Scientist: The target is the toxin component of a toxin-antitoxin system from Actinomycetes: MGFLKSAWKHGFTREDIDHALNNPVTVHYFDGYVIVVGPSRSGHLIEVGVNDDDFVFHAMSAREKFLRRN

The starting antibody Fv is: VH: EVQLLESGGGLVQPGGSLRLSCAASGFSVEDGSISWVRQAPGKGLEWVSSIYNVIRMTYYADSVKGRFTISRDNSKNTLYLQMNSLRAEDTAVYYCARPPRSPSGGRHSRDVWGQGTTVTVSS VL: QAVLTQPASLSASPGASASLTCTLRSGINVGGYRIYWYQQKPGSPPQYLLRYKSDSDKQQGSGVPSRFSGSKDASANAGILLISGLQSEDEADYYCMIKHGGILVFGGGTKLTVL

The two are predicted to dock like this:
Amino acid sequence: MGFLKSAWKHGFTREDIDHALNNPVTVHYFDGYVIVVGPSRSGHLIEVGVNDDDFVFHAMSAREKFLRRN
Amino acid sequence: EVQLLESGGGLVQPGGSLRLSCAASGFSVEDGSISWVRQAPGKGLEWVSSIYNVIRMTYYADSVKGRFTISRDNSKNTLYLQMNSLRAEDTAVYYCARPPRSPSGGRHSRDVWGQGTTVTVSS
Amino acid sequence: QAVLTQPASLSASPGASASLTCTLRSGINVGGYRIYWYQQKPGSPPQYLLRYKSDSDKQQGSGVPSRFSGSKDASANAGILLISGLQSEDEADYYCMIKHGGILVFGGGTKLTVL
Repeated sequence: MGFLKSAWKHGFTREDIDHALNNPVTVHYFDGYVIVVGPSRSGHLIEVGVNDDDFVFHAMSAREKFLRRN
Repeated sequence: EVQLLESGGGLVQPGGSLRLSCAASGFSVEDGSISWVRQAPGKGLEWVSSIYNVIRMTYYADSVKGRFTISRDNSKNTLYLQMNSLRAEDTAVYYCARPPRSPSGGRHSRDVWGQGTTVTVSS
Repeated sequence: QAVLTQPASLSASPGASASLTCTLRSGINVGGYRIYWYQQKPGSPPQYLLRYKSDSDKQQGSGVPSRFSGSKDASANAGILLISGLQSEDEADYYCMIKHGGILVFGGGTKLTVL
């Protein structure tokens, strides 16, 4: 799994990001990337950004805008 | 060195089933995304299905949803397309393809297309 | 309405330039998309040429000559493939593609004839 430097900015581990990607709650589509909302290993919801080259570029505590459906 | 090879095409009657295979060499089917793209005789390219390994999602064109299933077998380094309830409009050459990625490793960044396998749906 | 529209055919002379357009439907903006370009010759699979989002976000395919380049025309909401110094081997079908909502979308293709 590929990671860009920006994926680490907010301090989430590879293992927490992997857990969220394996257990998606919602997926949000944008031009050139997706945001996957899922739990860390401790159950906190995080948002994970994956670009269209299939690299993780972003991970942080899930923001309210990604917790609402469409 | 990096290669995709399709197989499993053939002649089938409407309503029948086929399973296409896409064997990868020089890279893992778990790396990035891989797609099935088809081309009907004399027509353009039509995307059919994709599997995204990082986001762990599969996607299907509306024309095939509910009838086709994309999957992979990591132990055989092979991607599959299970095609059920086939129709005449599914007649095409089926390619598997990996689109290019930003440089992260030589062979993992290069686009790859197979030579295609032909599916003919006819009574 | 088709998401990507390409003219069905285009002709140009050897040594000249051809400008192939890929127009996005209204409601989606070309500025936000990476436009992929493929060449296909009869009896062969498509071959990747290049992709273009901006001058700082572009990629030339391996072995693809520099006379192939990508750009955009924002006022026409279009991606552009420019082929300069046309050669007879450039006669082919050309497809544009974008990734949209996790799916791939191809244009209908342009048959380029070099006369």

All structures and binding effects discussed here are computed, and none is measured.

With each chain numbered sequentially, what does VH G105->D do?

Colleague: It brings a large predicted gain and becomes the working design. Neither glycine nor aspartate at this CDR-H3 position holds a steady contact with the target. Elsewhere, VL R34 switches its salt bridge from target D52 to D53. The effect may be indirect, through the shape of the loop, but the contacts don't explain its size.

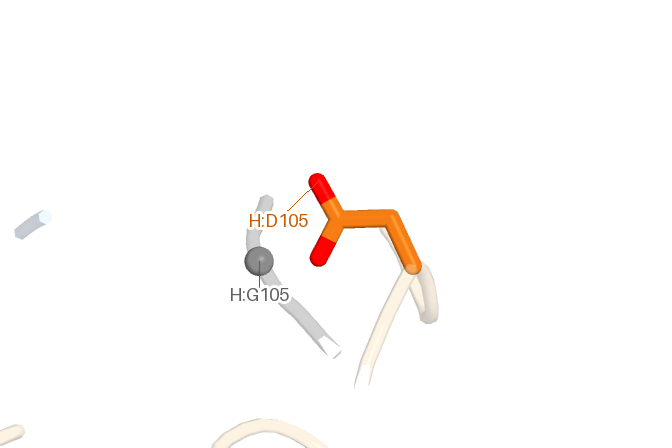
VH G105->D, with the old binder laid onto the new pose, has the old residue in gray and the new in orange, while target residues, blue in close-ups, are too distant to appear. In every panel, a dashed line is a polar contact in that particular model; the description keeps to bonds found in a majority of the models.

Scientist: What about VH R101->G, in the same loop?

Colleague: Predicted binding is much weaker, so arginine stays. It hydrogen-bonds to the backbone of target D53 and D54 and lies against D53 and F55, whereas glycine only grazes target D52. The pose shifts, and VL R34 and VL R51 both lose their salt bridges to target D53. A side chain here probably helps seat both chains on this acidic stretch.

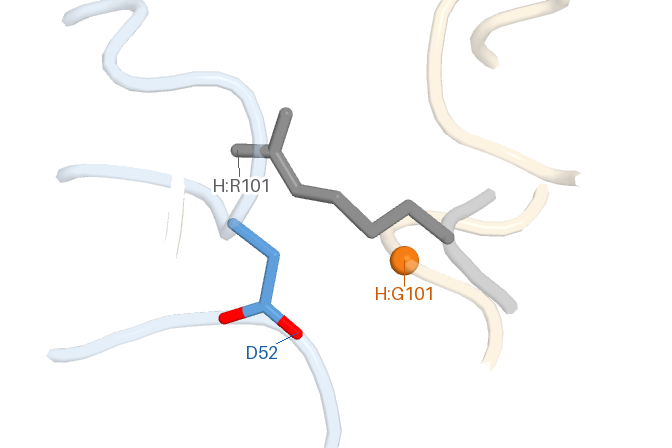
VH R101->G is shown near target D52, with the old binder laid onto the new pose.

Scientist: How does VH Y52->D fare in CDR-H2?

Colleague: It ranks higher and is carried forward. The local contacts don't explain that: tyrosine rests against target D54, and aspartate puts a like charge beside it. Farther away, VH S102 gains contact with target F55, VL N29 with target D31, and VL Y33 with target G32. These may outweigh the repulsion, even though VH R101 leaves target F55 and VL R34 loses its salt bridge to target D53.

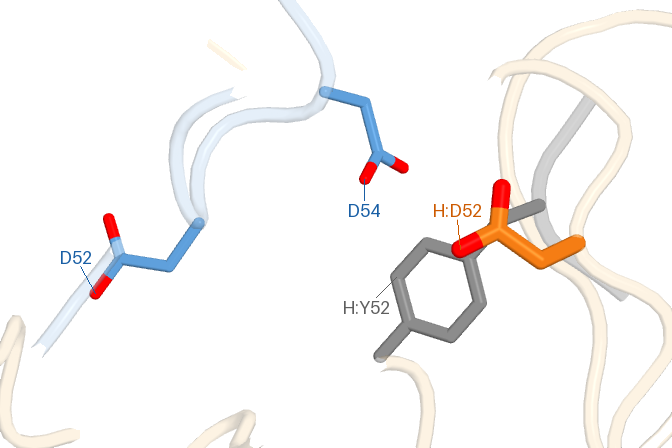
VH Y52->D appears with target D52 and D54.

Scientist: And shortening a nearby side chain, VH I55->V?

Colleague: The ranking is about the same, and the working design keeps isoleucine. It touches target V36 and V50, while valine reaches only V50. VL K99 also loses its hydrogen bond to the backbone of target D52. The smaller hydrophobic residue seems sufficient for this patch.

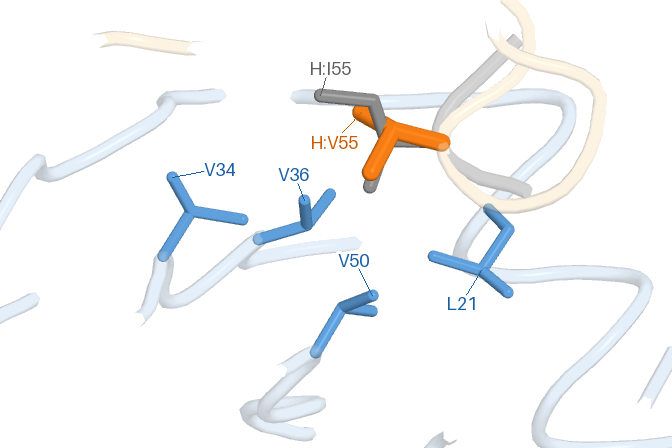
VH I55->V is drawn among target L21, V34, V36 and V50.

Scientist: What happens with VL Y33->A, in CDR-L1?

Colleague: That is a predicted loss, so it is set aside. Tyrosine hydrogen-bonds to target D31 and sits against D31 and G32, but alanine makes no lasting contact. Neighboring VL R34 also loses a backbone hydrogen bond to target D52 and its packing against D53. The likely cost is leaving target D31 without this polar partner.

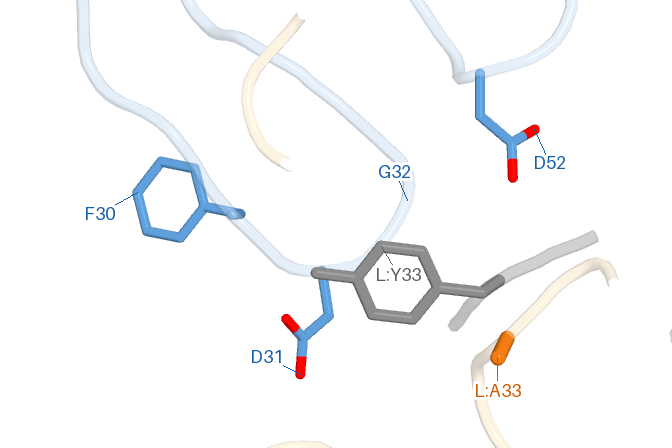
VL Y33->A is shown beside target F30, D31, G32 and D52.

Scientist: Does VH V54->L change anything?

Colleague: Predicted binding is essentially unchanged, and valine remains. In CDR-H2 it contacts target M1, V50 and D54, and leucine keeps M1 and D54. Its neighbors rearrange: VH I55 reaches target P24, while VH R56 loses its salt bridge to target D18 but gains a backbone hydrogen bond with L21. The exchanges appear to cancel out.

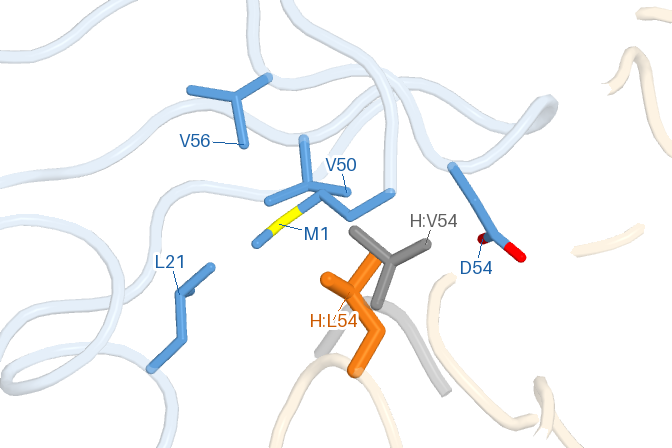
VH V54->L appears with target M1, L21, V50, D54 and V56.

Scientist: How about VL N29->D?

Colleague: This variant is expected to be a much weaker binder and is dropped. The CDR-L1 asparagine makes a backbone hydrogen bond to target D31, which vanishes with aspartate. VH S102 also comes away from target F55, and VL R34 from target D53. Since the two side chains are similar in size, repulsion from target D31 is a plausible cause.

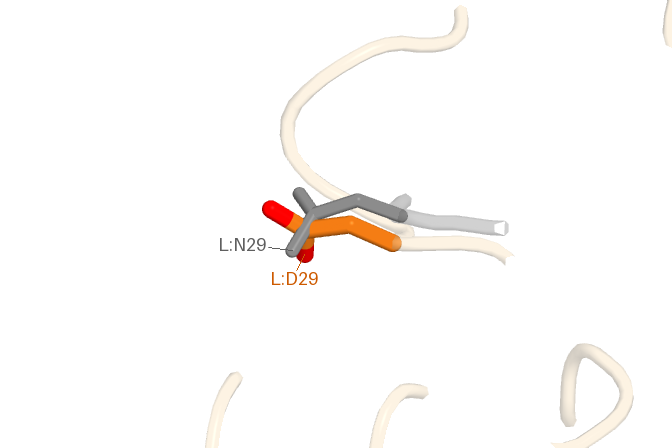
VL N29->D is shown with the old binder laid onto the new pose and no target residue near enough to draw.

Scientist: What does VL K99->D do in CDR-L3?

Colleague: It ranks far lower, so lysine is retained. Lysine forms a salt bridge with target D54, lies against target D52 and hydrogen-bonds to its backbone. With aspartate, the complex cannot be modelled reliably, so its contacts are unknown. Reversing a positive charge next to these acidic residues probably turns attraction into repulsion.

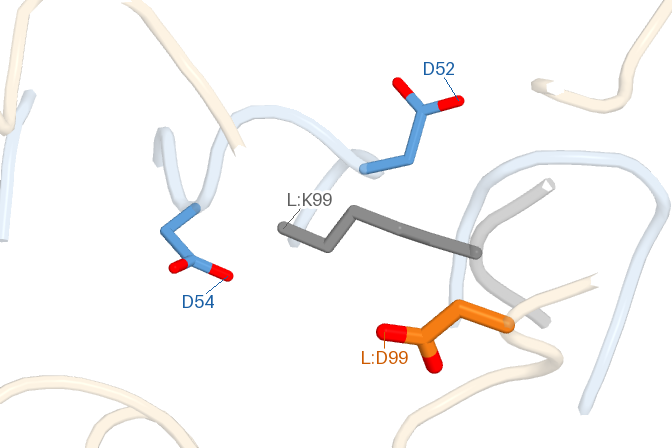
VL K99->D is drawn with target D52 and D54.

Scientist: And the framework mutation VL R51->H?

Colleague: Predicted binding is weaker, and the working design stays as it is. Arginine forms a salt bridge with target D53, while histidine, shorter and mostly neutral, has no stable contact. VH S102 loses a hydrogen bond to the same aspartate. VH R101 gains a salt bridge to target D54, but that apparently cannot make up for the looser hold on D53.

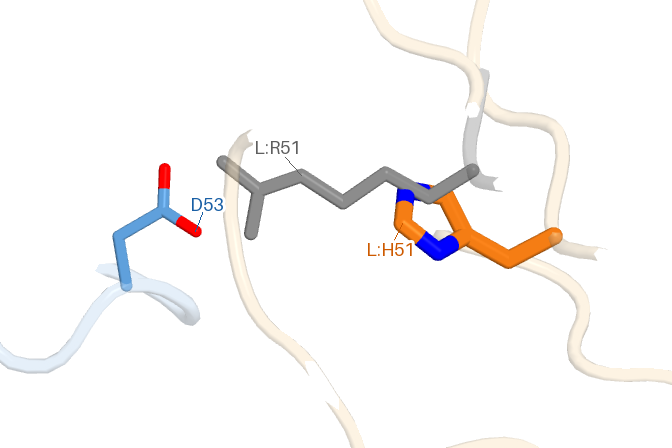
VL R51->H is shown with target D53.

Scientist: Back in CDR-L1, what comes of VL N29->S?

Colleague: It ranks about level with the working design, which keeps asparagine. Serine makes the same backbone hydrogen bond to target D31. Because that bond uses the binder's main chain, another neutral side chain can presumably support it.

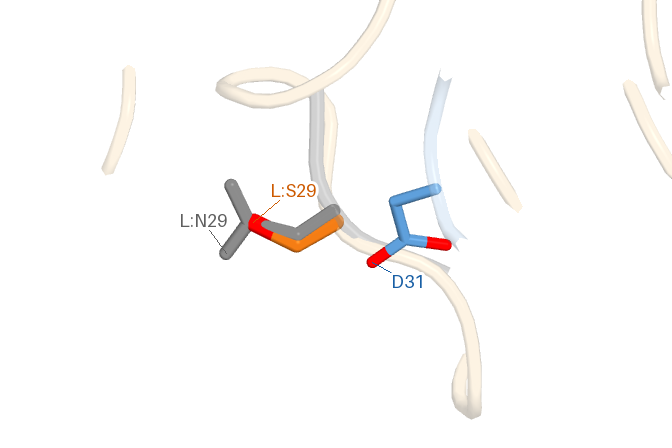
VL N29->S appears beside target D31.

Scientist: What about VH R101->K?

Colleague: There is no clear predicted change, so it isn't adopted. In the current working design, arginine hydrogen-bonds to the backbone of target D54. Lysine bonds to the backbone of target D53 and rests against D54. Unlike glycine, it preserves a polar link to this stretch, which may be what matters.

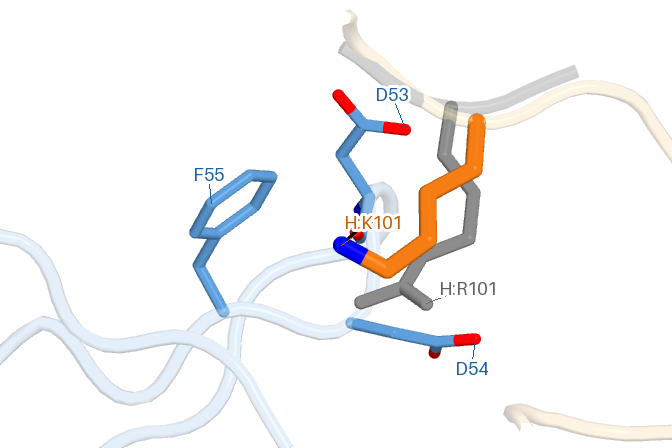
VH R101->K is drawn with target D53, D54 and F55.

Scientist: And VL N29->H?

Colleague: Predicted binding holds about steady, and asparagine stays again. Histidine keeps the backbone hydrogen bond to target D31 and adds packing against it, without evident benefit. Together with serine and aspartate, it suggests that this position tolerates different sizes but not a negative charge.

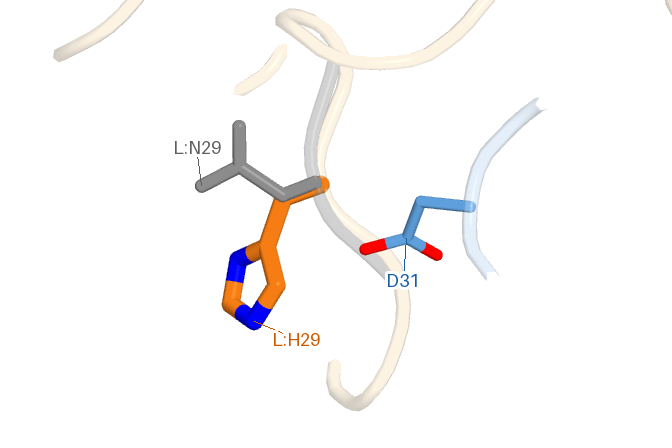
VL N29->H is shown next to target D31.

Scientist: How does VL G101->W do in CDR-L3?

Colleague: It gives a large predicted loss and is discarded. Glycine just brushes target Y29 and V34, whereas tryptophan presses against target Y29, Y33, V34, V50, N51 and D52. Meanwhile, VL N29 and VL R34 lose their backbone hydrogen bonds to target D31 and D52, and VL Y33 leaves target G32. The bulky ring seems to make its contacts at the expense of CDR-L1.

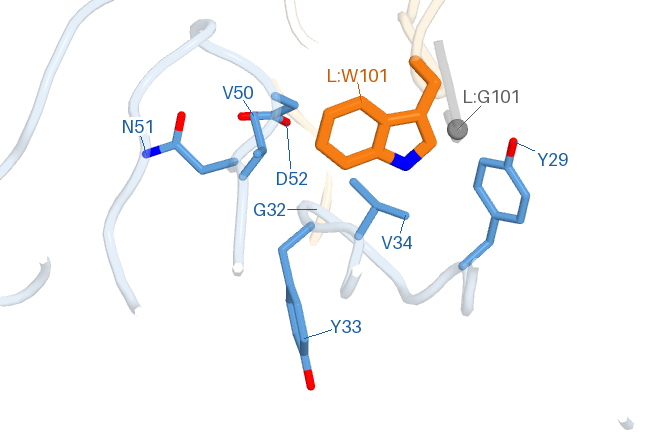
VL G101->W appears among target Y29, G32, Y33, V34, V50, N51 and D52.

Scientist: What is the effect of VH P100->Y in CDR-H3?

Colleague: Predicted binding is stronger, and this becomes the working design. Proline scarcely reaches target D53, and tyrosine has no persistent target contact itself. However, VH R101 gains a salt bridge to target D54, and VH R107 now hydrogen-bonds to the backbone of target D53 and D54. VH D52 no longer sits close to the like charge of target D54, though VL K99 loses its bond to the backbone of target D52. Replacing the rigid proline may let the loop present its arginines better.

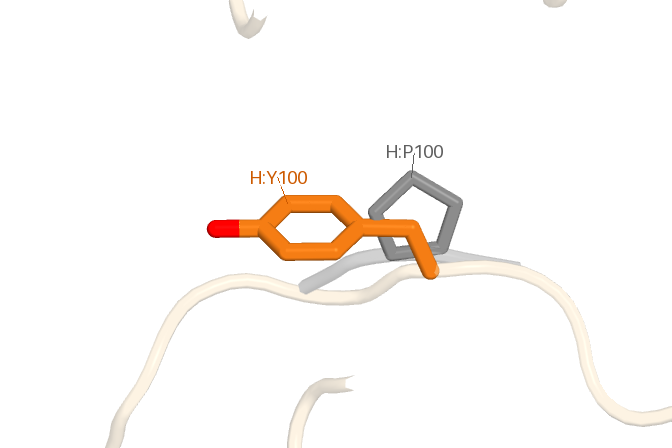
VH P100->Y is shown with no target residue close enough to be drawn.

Scientist: On that background, what about VH S102->R?

Colleague: It ranks lower, so serine stays. Both residues make a backbone hydrogen bond to target D53 and touch F55, but arginine lacks serine's additional hydrogen bond to D53. VL K99 also trades its salt bridge with target D54 for a bond to the backbone of target D52. Even beside acidic residues, a small, well-placed hydroxyl appears more useful here than another positive charge.

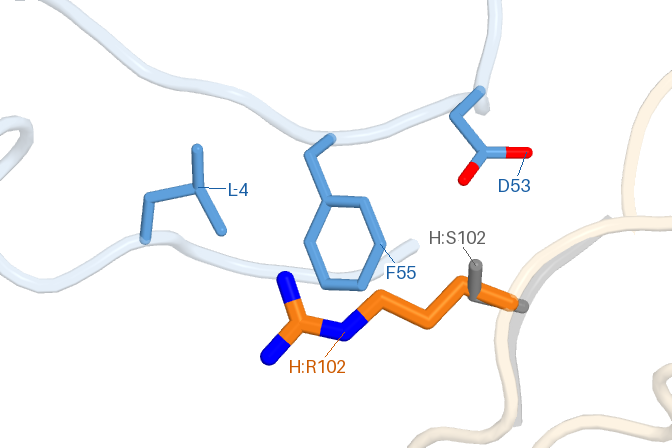
VH S102->R is drawn with target L4, D53 and F55.

Scientist: How does VL G101->Y compare?

Colleague: It is expected to be a weaker binder than the working design, so glycine is kept. In place of glycine's glancing contacts, tyrosine lies against target Y29, Y33 and V34 and hydrogen-bonds to the backbone of target Y33. Yet VL R34 loses its backbone hydrogen bond and packing with target D52. As with tryptophan, a large ring here seems to disturb CDR-L1.

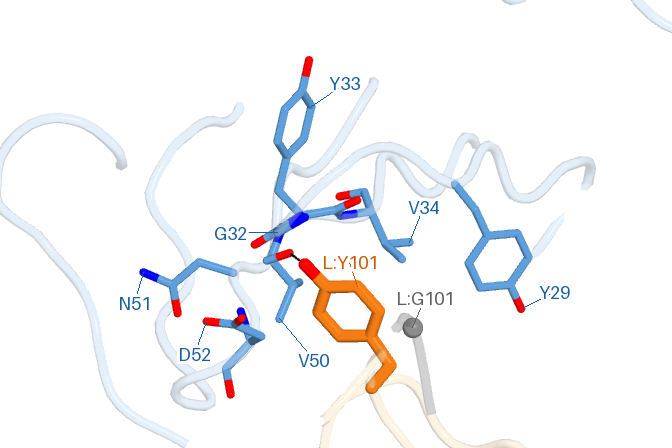
VL G101->Y is shown among target Y29, G32, Y33, V34, V50, N51 and D52.

Scientist: What happens with VH R101->N?

Colleague: The ranking hardly moves, and arginine remains. Asparagine replaces the salt bridge and packing at target D54 with a hydrogen bond. VL K99 gains contact with target D52, while VH D52 again comes close to target D54. Taking glycine, lysine and asparagine together, this position seems to need a polar contact more than a positive charge.

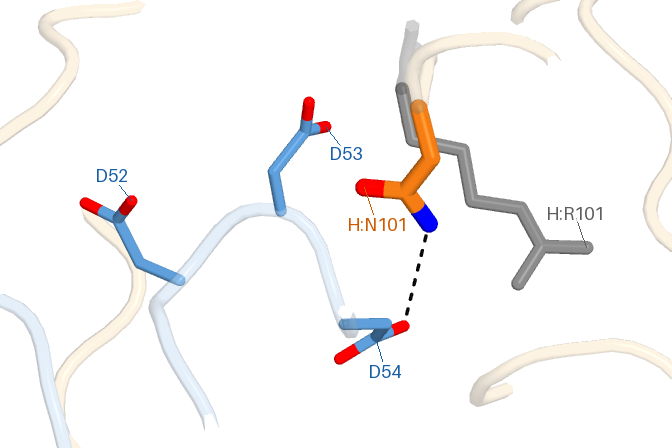
VH R101->N appears with target D52, D53 and D54.

Scientist: And VL Y33->N?

Colleague: Predicted binding is about the same, so tyrosine stays. Asparagine gives up the packing against target D31 and G32 but keeps the hydrogen bond to D31. VL R34 loses its backbone bond to target D52, as it does with alanine, so that loss alone is unlikely to explain alanine's lower rank. The hydrogen bond to target D31 looks more important than the ring.

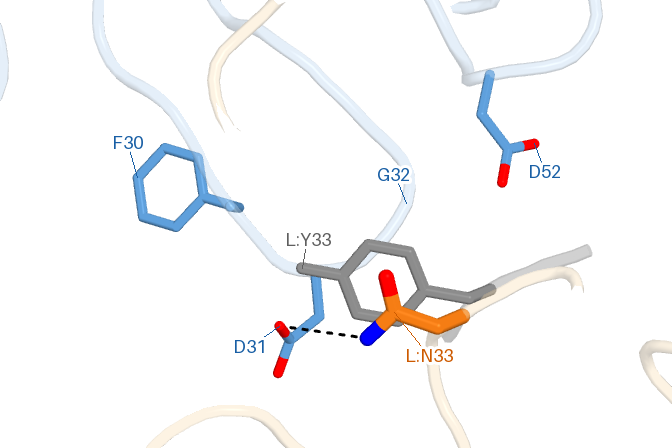
VL Y33->N is drawn beside target F30, D31, G32 and D52.

Scientist: Which design ranks highest overall?

Colleague: The one carrying VH G105->D + VH Y52->D + VH P100->Y. Its predicted binding is much stronger than that of the starting design, and its interface is modelled with confidence. Its sequence is: VH: EVQLLESGGGLVQPGGSLRLSCAASGFSVEDGSISWVRQAPGKGLEWVSSIDNVIRMTYYADSVKGRFTISRDNSKNTLYLQMNSLRAEDTAVYYCARPYRSPSDGRHSRDVWGQGTTVTVSS VL: QAVLTQPASLSASPGASASLTCTLRSGINVGGYRIYWYQQKPGSPPQYLLRYKSDSDKQQGSGVPSRFSGSKDASANAGILLISGLQSEDEADYYCMIKHGGILVFGGGTKLTVL

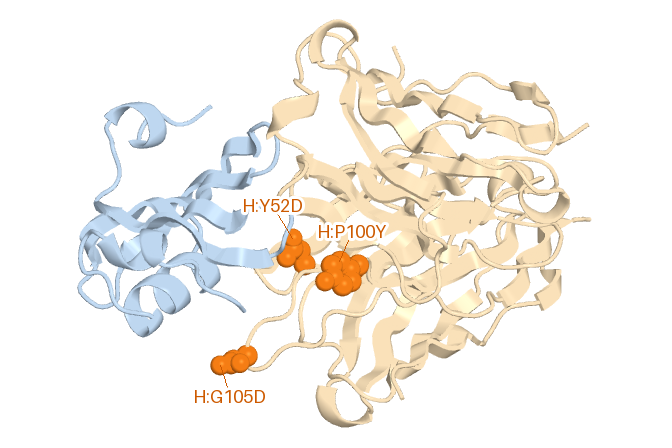
The whole final complex has the target in pale blue and the binder in pale orange, with side chains that differ from the start as orange spheres.

Scientist: So what does this target want from a binder?

Colleague: The predictions favor basic and hydrogen-bonding side chains around target D52, D53 and D54. VL R34, VL R51 and VL K99 form salt bridges with them, in that order, and VH R107 bonds to the backbone there. VH S102 suits a small hydroxyl, while VH position 101 accepts arginine, lysine or asparagine. Aspartate at VH 52 and VH 105 and tyrosine at VH 100 are also favored, apparently through effects on other residues.

At target D31, the preference is for a hydrogen-bonding side chain at VL 33 and a neutral one at VL 29. Hydrophobic VH V54 and VH I55 cover the patch formed by target M1, V36 and V50, with some freedom in size. VH R56 meets target D18, L21 and N22, VH M57 meets target V27, and VH Y59 meets target Y29, though no variant tests those positions.

The predictions argue against negative charge at VL 29 or VL 99, large aromatic rings at VL 101, and arginine at VH 102. They also disfavor giving up the polar contacts of VH R101, VL Y33 or VL R51.